# Nanobody mutations against a Pseudomonas short-chain dehydrogenase

Target, a Pseudomonas short-chain dehydrogenase (possibly one domain of it): MGDVIALEGCQVVQPCEPQMDELTHVLLLEVLTSLVQMRDQETDALRHANLASVTSSLGSIISRHEPQEGA

Starting nanobody, numbered sequentially like the target: EVQLVESGGGLVQAGGSLRLSCAASGSSFRYLLMRWYRQAPGKQRELVASITWSGSTSYVDSVKGRFTISRDNAENTLYLQMNSLKPEDTAVYYCWDLVQGDDFSVYWGQGTQVTVSS

Modelled complex:
């Protein structure tokens, strides 16, 4: 699907997602931190699995939109 | 797996300075968020400073203007420059990392003692 558009592109690839601003990045990292901690403290198997899924999904979203390493 | 090792603690007179370092093992990991915590005798561990992968920083009010957090992403090393130290800063200081590898994990260092004499 997406790769059809990249015909010129065998060459040029635009970033797929815009970068988030620094404040949004900080806030989302704080949420991710809380989710990791909750996951690691959870002893119920169902709740642990749900937390692990949410944590992995949020972490992936953050990685796709994070700002570049600061100068 | 990631291991965190703090160094730079010690005894210093009030008004003095110390620089703490925290070396993280593992070159295939991304260190998304790095923090310093401290725990004084008889008190709960408290957050002191944070720095993100992109370099955004924050500090607890009691250390603003005196402490500076920094990181070297090439060396995976976290620093805390501590100036104008006060006896109230006496604590064990811990580094803390949120790390992306195969999944997302939190790691703690073993801590380094900072003692500020009056």
């Amino acid at each position: 699907m997406g790769d059809v558009i990249a015909l010129e592109g065998c060459q040029v690839v635009q970033p797929c997602e815009p970068q988030m601003d620094e404040l949004t990045h900080v806030l989302l990292l704080e949420v991710l931190t809380s989710l990791v901690q909750m996951r690691d403290q959870e002893t119920d198997a169902l709740r642990h699995a749900n937390l692990a899924s949410v944590t992995s999904s949020l972490g992936s979203i953050i990685s796709r939109h994070e700002p570049q390493e600061g100068a | 797996e990631v291991q965190l090792v703090e160094s730079g603690g010690g005894l210093v007179q009030a008004g003095g300075s110390l620089r703490l370092s925290c070396a993280a093992s593992g070159s295939s990991f991304r260190y998304l968020l790095m923090r310093w915590y401290r725990q004084a005798p008889g008190k709960q561990r408290e957050l002191v400073a944070s720095i993100t992968w992109s370099g955004s920083t924050s500090y607890v009010d009691s250390v603003k203007g005196r402490f500076t957090i920094s990181r070297d992403n090439a060396e995976n090393t976290l620093y805390l420059q501590m100036n104008s130290l006060k006896p109230e800063d006496t604590a064990v200081y811990y580094c803390w990392d949120l790390v992306q590898g195969d999944d997302f994990s939190v790691y703690w260092g073993q801590g380094t003692q900072v003692t500020v004499s009056s």

All structures and binding changes here are computed predictions, not experimental observations.

## Round 1: Phenylalanine in place of Gln100

Does phenylalanine in place of the binder's Gln100 make it a better binder?

Prediction: No, a worse one. This CDR3 glutamine hydrogen-bonds to target Ser63, which phenylalanine's ring cannot do, and the ring finds no lasting partner. Binder Leu32 also loses target Leu29, and binder Phe104 loses target Ser56. The starting design remains the baseline.

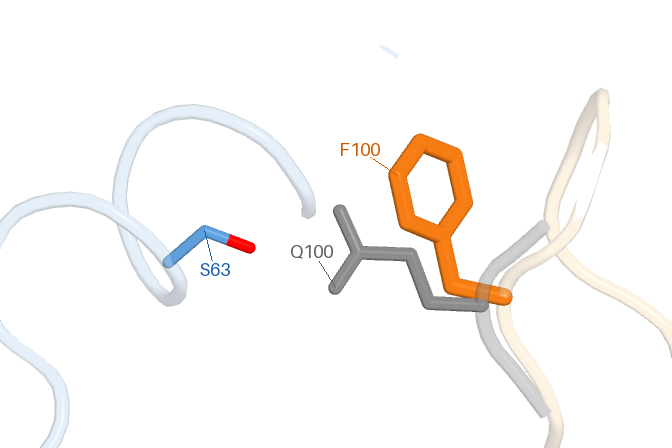
Phenylalanine in place of Gln100 near target Ser63, with the old side chain gray, the new one orange and target residues blue. Only one of the repeated predictions is pictured each time, with dashes for its possible hydrogen bonds; a bond that most other predictions lack is treated as absent in the text.

## Round 2: Isoleucine in place of Thr57, phenylalanine in place of Gln100

How would you describe this pair's impact on binding?

Prediction: Negative, most likely. Neither residue at CDR2 position 57 engages the target steadily. The bond to target Ser63 disappears again, as does binder Leu32's packing, so isoleucine offers no rescue. Both mutations are dropped.

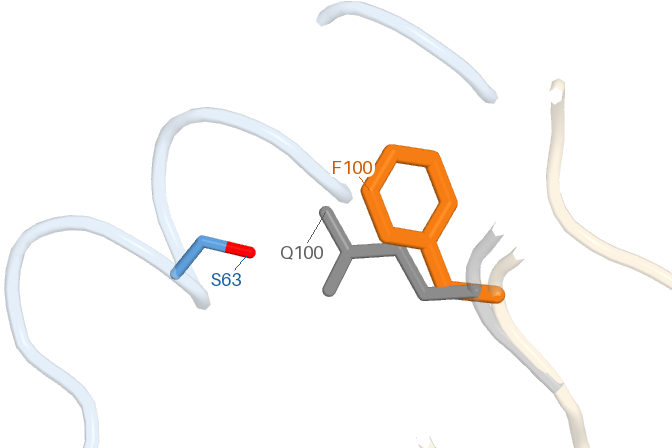
Phenylalanine in place of Gln100, with target Ser63.

## Round 3: Isoleucine in place of Leu98

Does binding get worse or better with isoleucine at binder position 98?

Prediction: Worse, most likely. In CDR3, isoleucine keeps leucine's contact with target Leu32 and adds Thr33 and Val36, but binder Phe104 loses target Ser56. Branching nearer the backbone may disturb the loop despite the added contacts. Leucine stays.

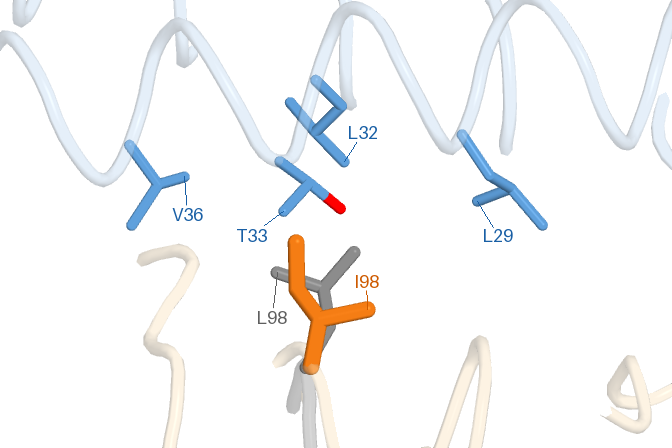
Isoleucine in place of Leu98, with target Leu29, Leu32, Thr33 and Val36.

## Round 4: Tyrosine in place of Trp96, isoleucine in place of Val106

Relative to the baseline, would these CDR3 mutations raise or lower binding?

Prediction: Lower it, most likely. Tryptophan rests against target Thr33, whereas the smaller tyrosine only grazes Thr33 and Gln37. Isoleucine keeps valine's contact with target Val36 and adds Gln37. Losing the broad ring may outweigh that gain, and the pair is dropped.

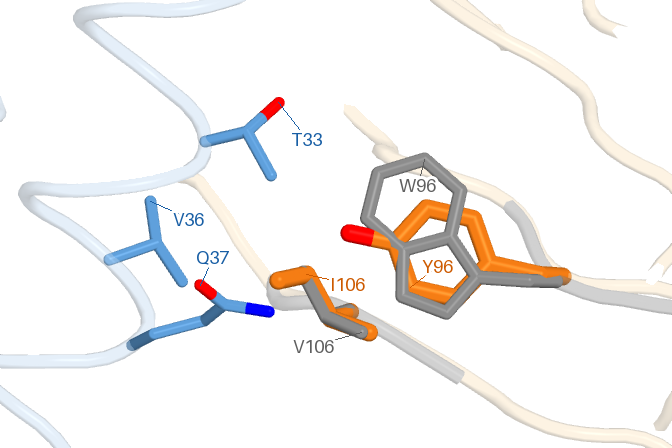
Tyrosine in place of Trp96 and isoleucine in place of Val106, with target Thr33, Val36 and Gln37.

## Round 5: Threonine in place of Ser56, asparagine in place of Ser105

Do these mutations make the nanobody a better binder?

Prediction: Yes, they do. In CDR2, threonine preserves serine's hydrogen bond to target Glu22 and, with its extra methyl group, packs against Val26. In CDR3, serine only brushes target Val36 and Arg39, while the longer asparagine hydrogen-bonds to Arg39. Either could explain the gain, and both enter the baseline.

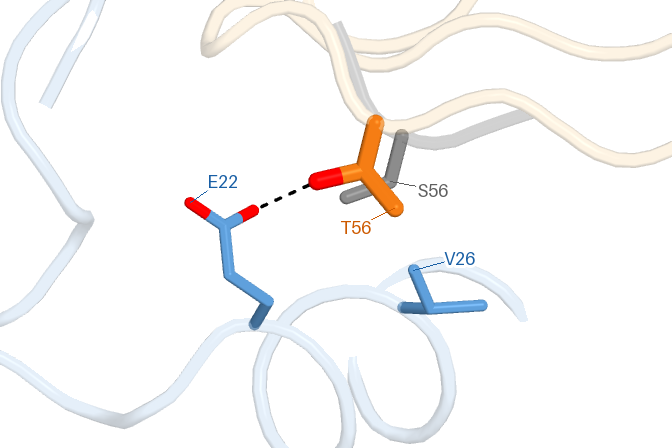
Threonine in place of Ser56, with target Glu22 and Val26.

## Round 6: Isoleucine in place of Leu32, leucine in place of Phe104

What impact do these binder mutations have on binding?

Prediction: A negative one, most likely. Isoleucine in CDR1 still touches target Leu29. Leucine in CDR3 retains target Leu32 and the backbone hydrogen bond to Arg39, but trades Ser56 and Gly59 for Thr55. Binder Gln100 and Val106 lose their partners too, suggesting a shifted loop. Neither mutation is kept.

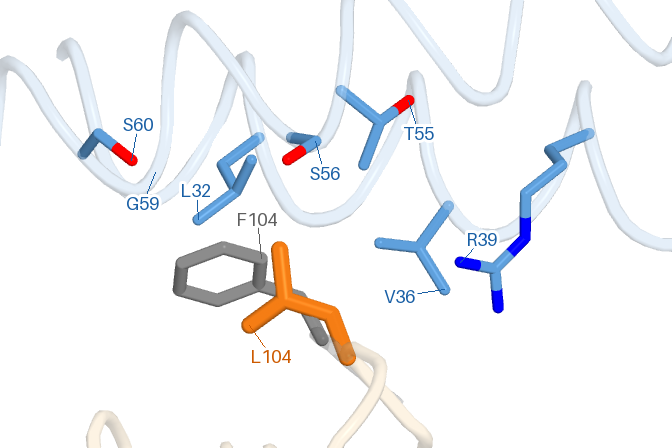
Leucine in place of Phe104, with target residues including Leu32, Arg39, Thr55, Ser56 and Gly59.

## Round 7: Glycine in place of Leu33

Is binding worse or better with glycine at binder position 33?

Prediction: Worse, most likely. This CDR1 leucine lightly touches target Leu29 and Thr33; glycine holds neither, and binder Leu32 loses Leu29. Binder Arg30 gains target Ser63 and binder Trp53 gains Glu66, apparently too little compensation. Leucine stays, and may help support the loop.

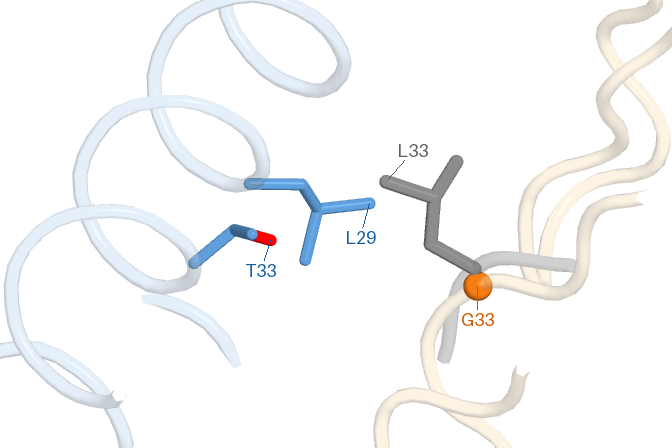
Glycine in place of Leu33, with target Leu29 and Thr33.

## Round 8: Serine in place of Asp103

Would serine at binder position 103 raise or lower binding?

Prediction: Neither, most likely. This CDR3 aspartate forms a salt bridge with target Arg39 in the starting design but hardly reaches it in the current baseline. Serine makes no stable contact, so little seems lost with the charge. The baseline stands.

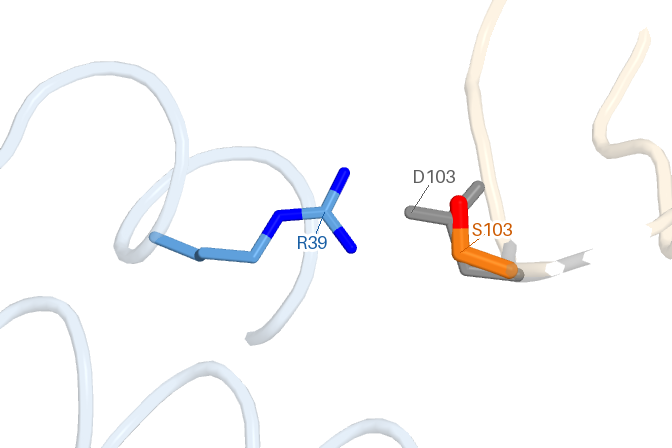
Serine in place of Asp103, with target Arg39.

## Round 9: Leucine in place of both Thr52 and Phe104

Do these leucines make the nanobody a better binder?

Prediction: No, a far worse one. The baseline's Thr52, in CDR2, packs against target Leu29, but this variant cannot be placed reliably, so its contacts are unknown. Leucine at 104 accompanied a smaller loss in round 6, casting suspicion on position 52. Both are dropped.

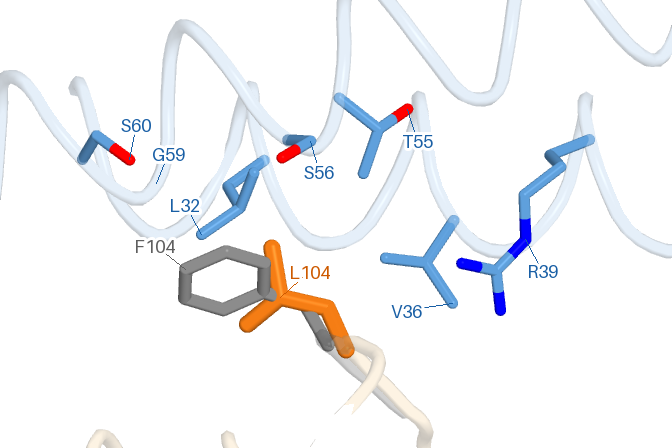
Leucine in place of Phe104, with target residues including Leu32, Arg39, Ser56 and Gly59.

## Round 10: Methionine in place of Phe104

How would you describe methionine's impact on binding?

Prediction: Negligible, most likely. This flexible, nonpolar residue retains target Leu32, Gly59 and the backbone bond to Arg39, exchanging Ser56 for Thr55. Binder Trp53 gains target Glu66 and binder Gln100 bonds to Gly59's backbone, while binder Val106 loses Val36. The ring appears replaceable, though the baseline keeps it.

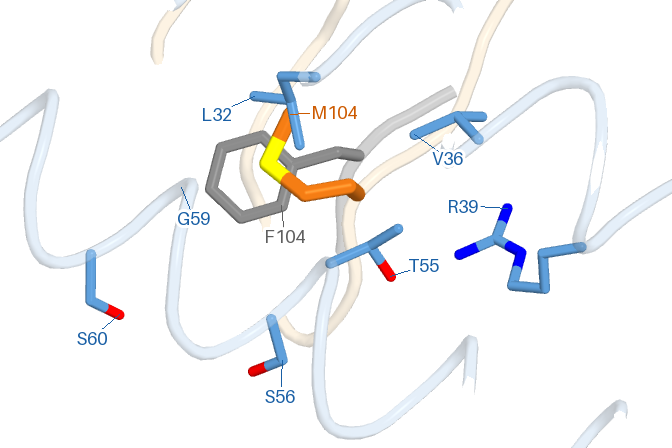
Methionine in place of Phe104, with target residues including Leu32, Arg39, Thr55 and Gly59.

## Round 11: Asparagine in place of Thr52, tyrosine in place of Trp96

Does binding get worse or better with these binder mutations?

Prediction: Much worse, most likely. Asparagine still touches target Leu29, and tyrosine packs on Thr33 while hydrogen-bonding to Gln37, so the contacts do not explain the drop. Both mutations are discarded.

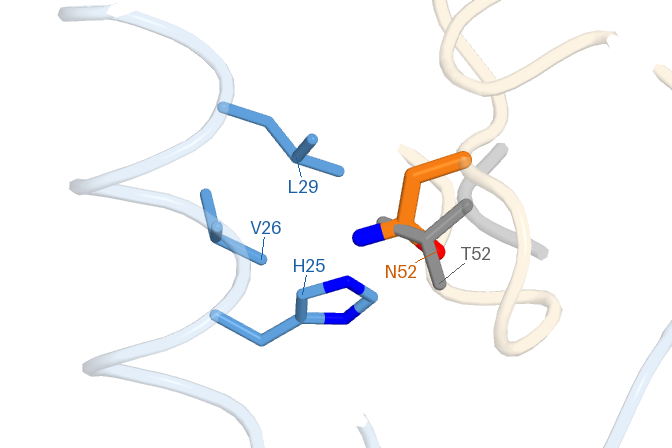
Asparagine in place of Thr52, with target His25, Val26 and Leu29.

## Round 12: Phenylalanine in place of Thr52, valine in place of Leu98

Relative to the baseline, would this pair raise or lower binding?

Prediction: Lower it sharply, most likely. The original residues pack against target Leu29 and Leu32, respectively; the variant yields no trustworthy arrangement and is dropped. Every replacement for Thr52 is larger, hinting at limited room, though none is tested alone.

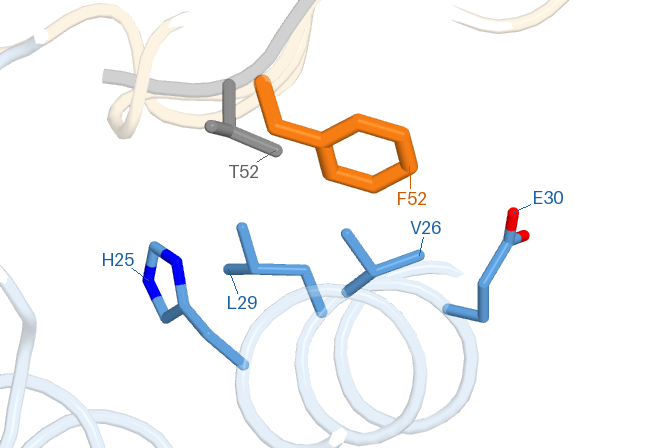
Phenylalanine in place of Thr52, with target His25, Val26, Leu29 and Glu30.

## Round 13: Serine in place of Trp53

Does serine at position 53 make the nanobody a better binder?

Prediction: Yes, it does. The CDR2 tryptophan lies against target Glu69, whereas serine hydrogen-bonds to Glu66. A small hydroxyl-bearing residue probably suits this acidic loop better than a bulky ring, even though binder Leu32 loses target Leu29. Serine joins the baseline.

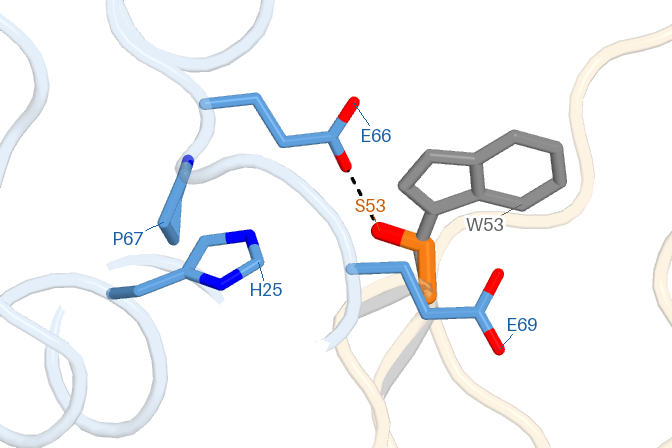
Serine in place of Trp53, with target His25, Glu66, Pro67 and Glu69.

## Round 14: Phenylalanine in place of Gln100

What impact does this mutation have on binding in the updated baseline?

Prediction: Negative, most likely. Phenylalanine again gives up the hydrogen bond to target Ser63 and gains nothing, this time without other losses. The site seems ill suited to a nonpolar ring, and glutamine stays.

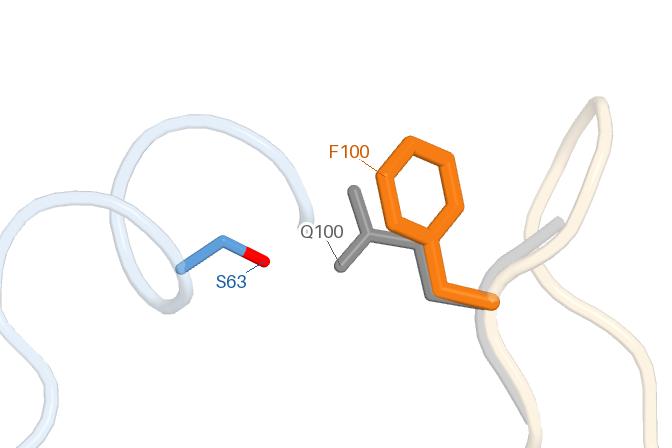
Phenylalanine in place of Gln100, with target Ser63.

## Round 15: Alanine in place of Ser54

Is binding worse or better with alanine at binder position 54?

Prediction: Most likely neither. Both small residues fit against target Pro67, suggesting that this CDR2 hydroxyl is dispensable. Binder Thr56 loses its bond to target Glu22 without an evident net cost. The baseline is unchanged.

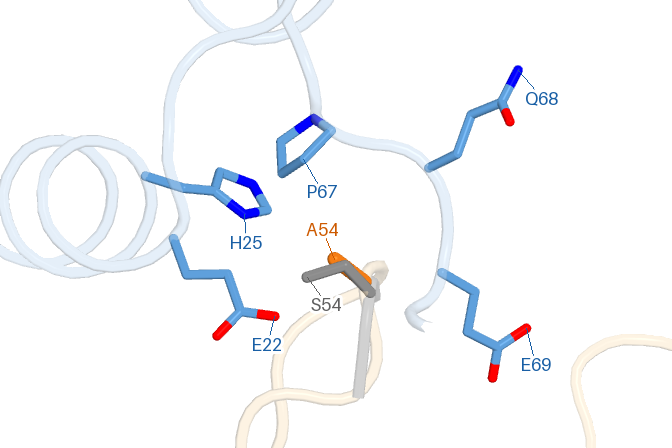
Alanine in place of Ser54, with target residues including Glu22 and Pro67.

## Round 16: Valine in place of Phe29, isoleucine in place of Val106

Would these binder mutations raise or lower binding?

Prediction: Raise it, most likely. CDR1 position 29 has no persistent target contact before or after. Isoleucine's extra carbon extends the packing from target Val36 to Gln37. That plausibly helps, but it also occurs in round 4's losing pair, and valine could act indirectly. Both are carried forward.

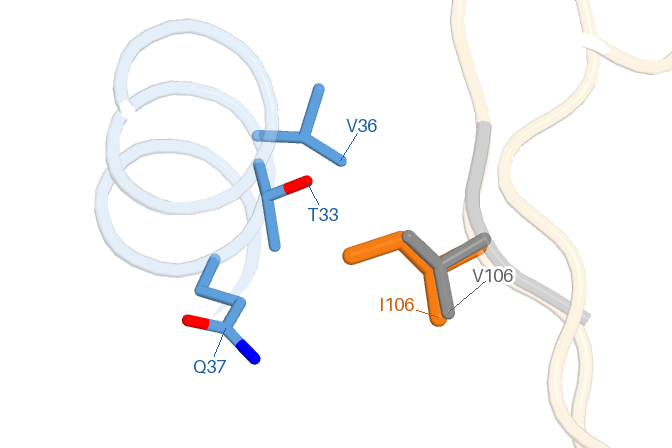
Isoleucine in place of Val106, with target Thr33, Val36 and Gln37.

## Round 17: Lysine in place of Arg30, alanine in place of Phe104

Do these mutations make the nanobody a better binder?

Prediction: No, it is about the same. Lysine preserves CDR1's salt bridge to target Glu66 but loses arginine's bond to Ser63, which binder Gln100 also releases. Alanine retains target Leu32 and the backbone bond to Arg39, giving up Ser56 and Gly59. Gains may offset this: binder Leu32 touches target Leu29 and Ser63, and binder Ser54 bonds to Glu22. The baseline stands.

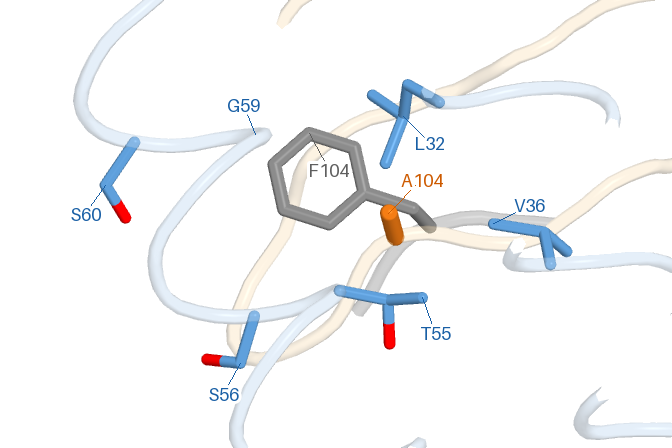
Alanine in place of Phe104, with target residues including Leu32, Ser56 and Gly59.

## The final design and what the target wants

The best design carries Val29, Ser53, Thr56, Asn105 and Ile106. It has a confidently modelled interface and is predicted to bind far better than the start.

Final nanobody: EVQLVESGGGLVQAGGSLRLSCAASGSSVRYLLMRWYRQAPGKQRELVASITSSGTTSYVDSVKGRFTISRDNAENTLYLQMNSLKPEDTAVYYCWDLVQGDDFNIYWGQGTQVTVSS

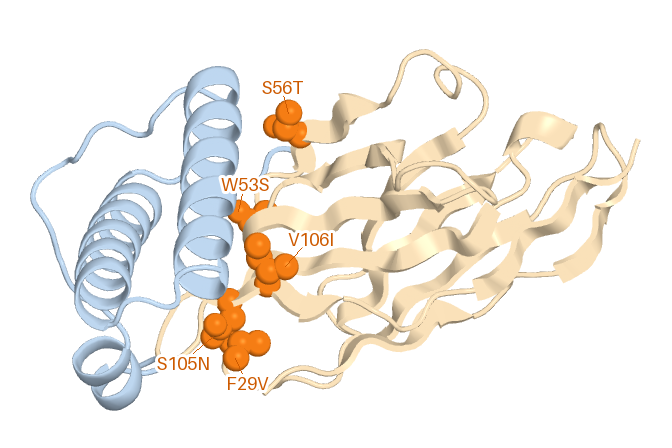
The final complex, with the target pale blue, the binder pale orange and side chains that differ from the start as orange spheres.

Along the target's helical surface, the predictions favor close packing: binder Thr52 on target Leu29, Trp96 on Thr33, Leu98 on Leu32, and Ile106 on Val36 and Gln37. Binder position 104 packs on target Leu32 and bonds to Arg39 through its backbone, which may explain why it tolerates methionine and, alongside Lys30, alanine.

Around that patch, they favor polar partners: a positive charge at binder position 30 and a small serine at 53 for target Glu66, Thr56 for Glu22, Gln100 for Ser63, and Asn105 for Arg39. Framework Asn73 also bonds to target Glu69.

They argue against phenylalanine at binder position 100, glycine at 33 and isoleucine at 98. Larger residues at 52, tyrosine at 96 and leucine at 104 also look risky, though that evidence comes only from paired mutations.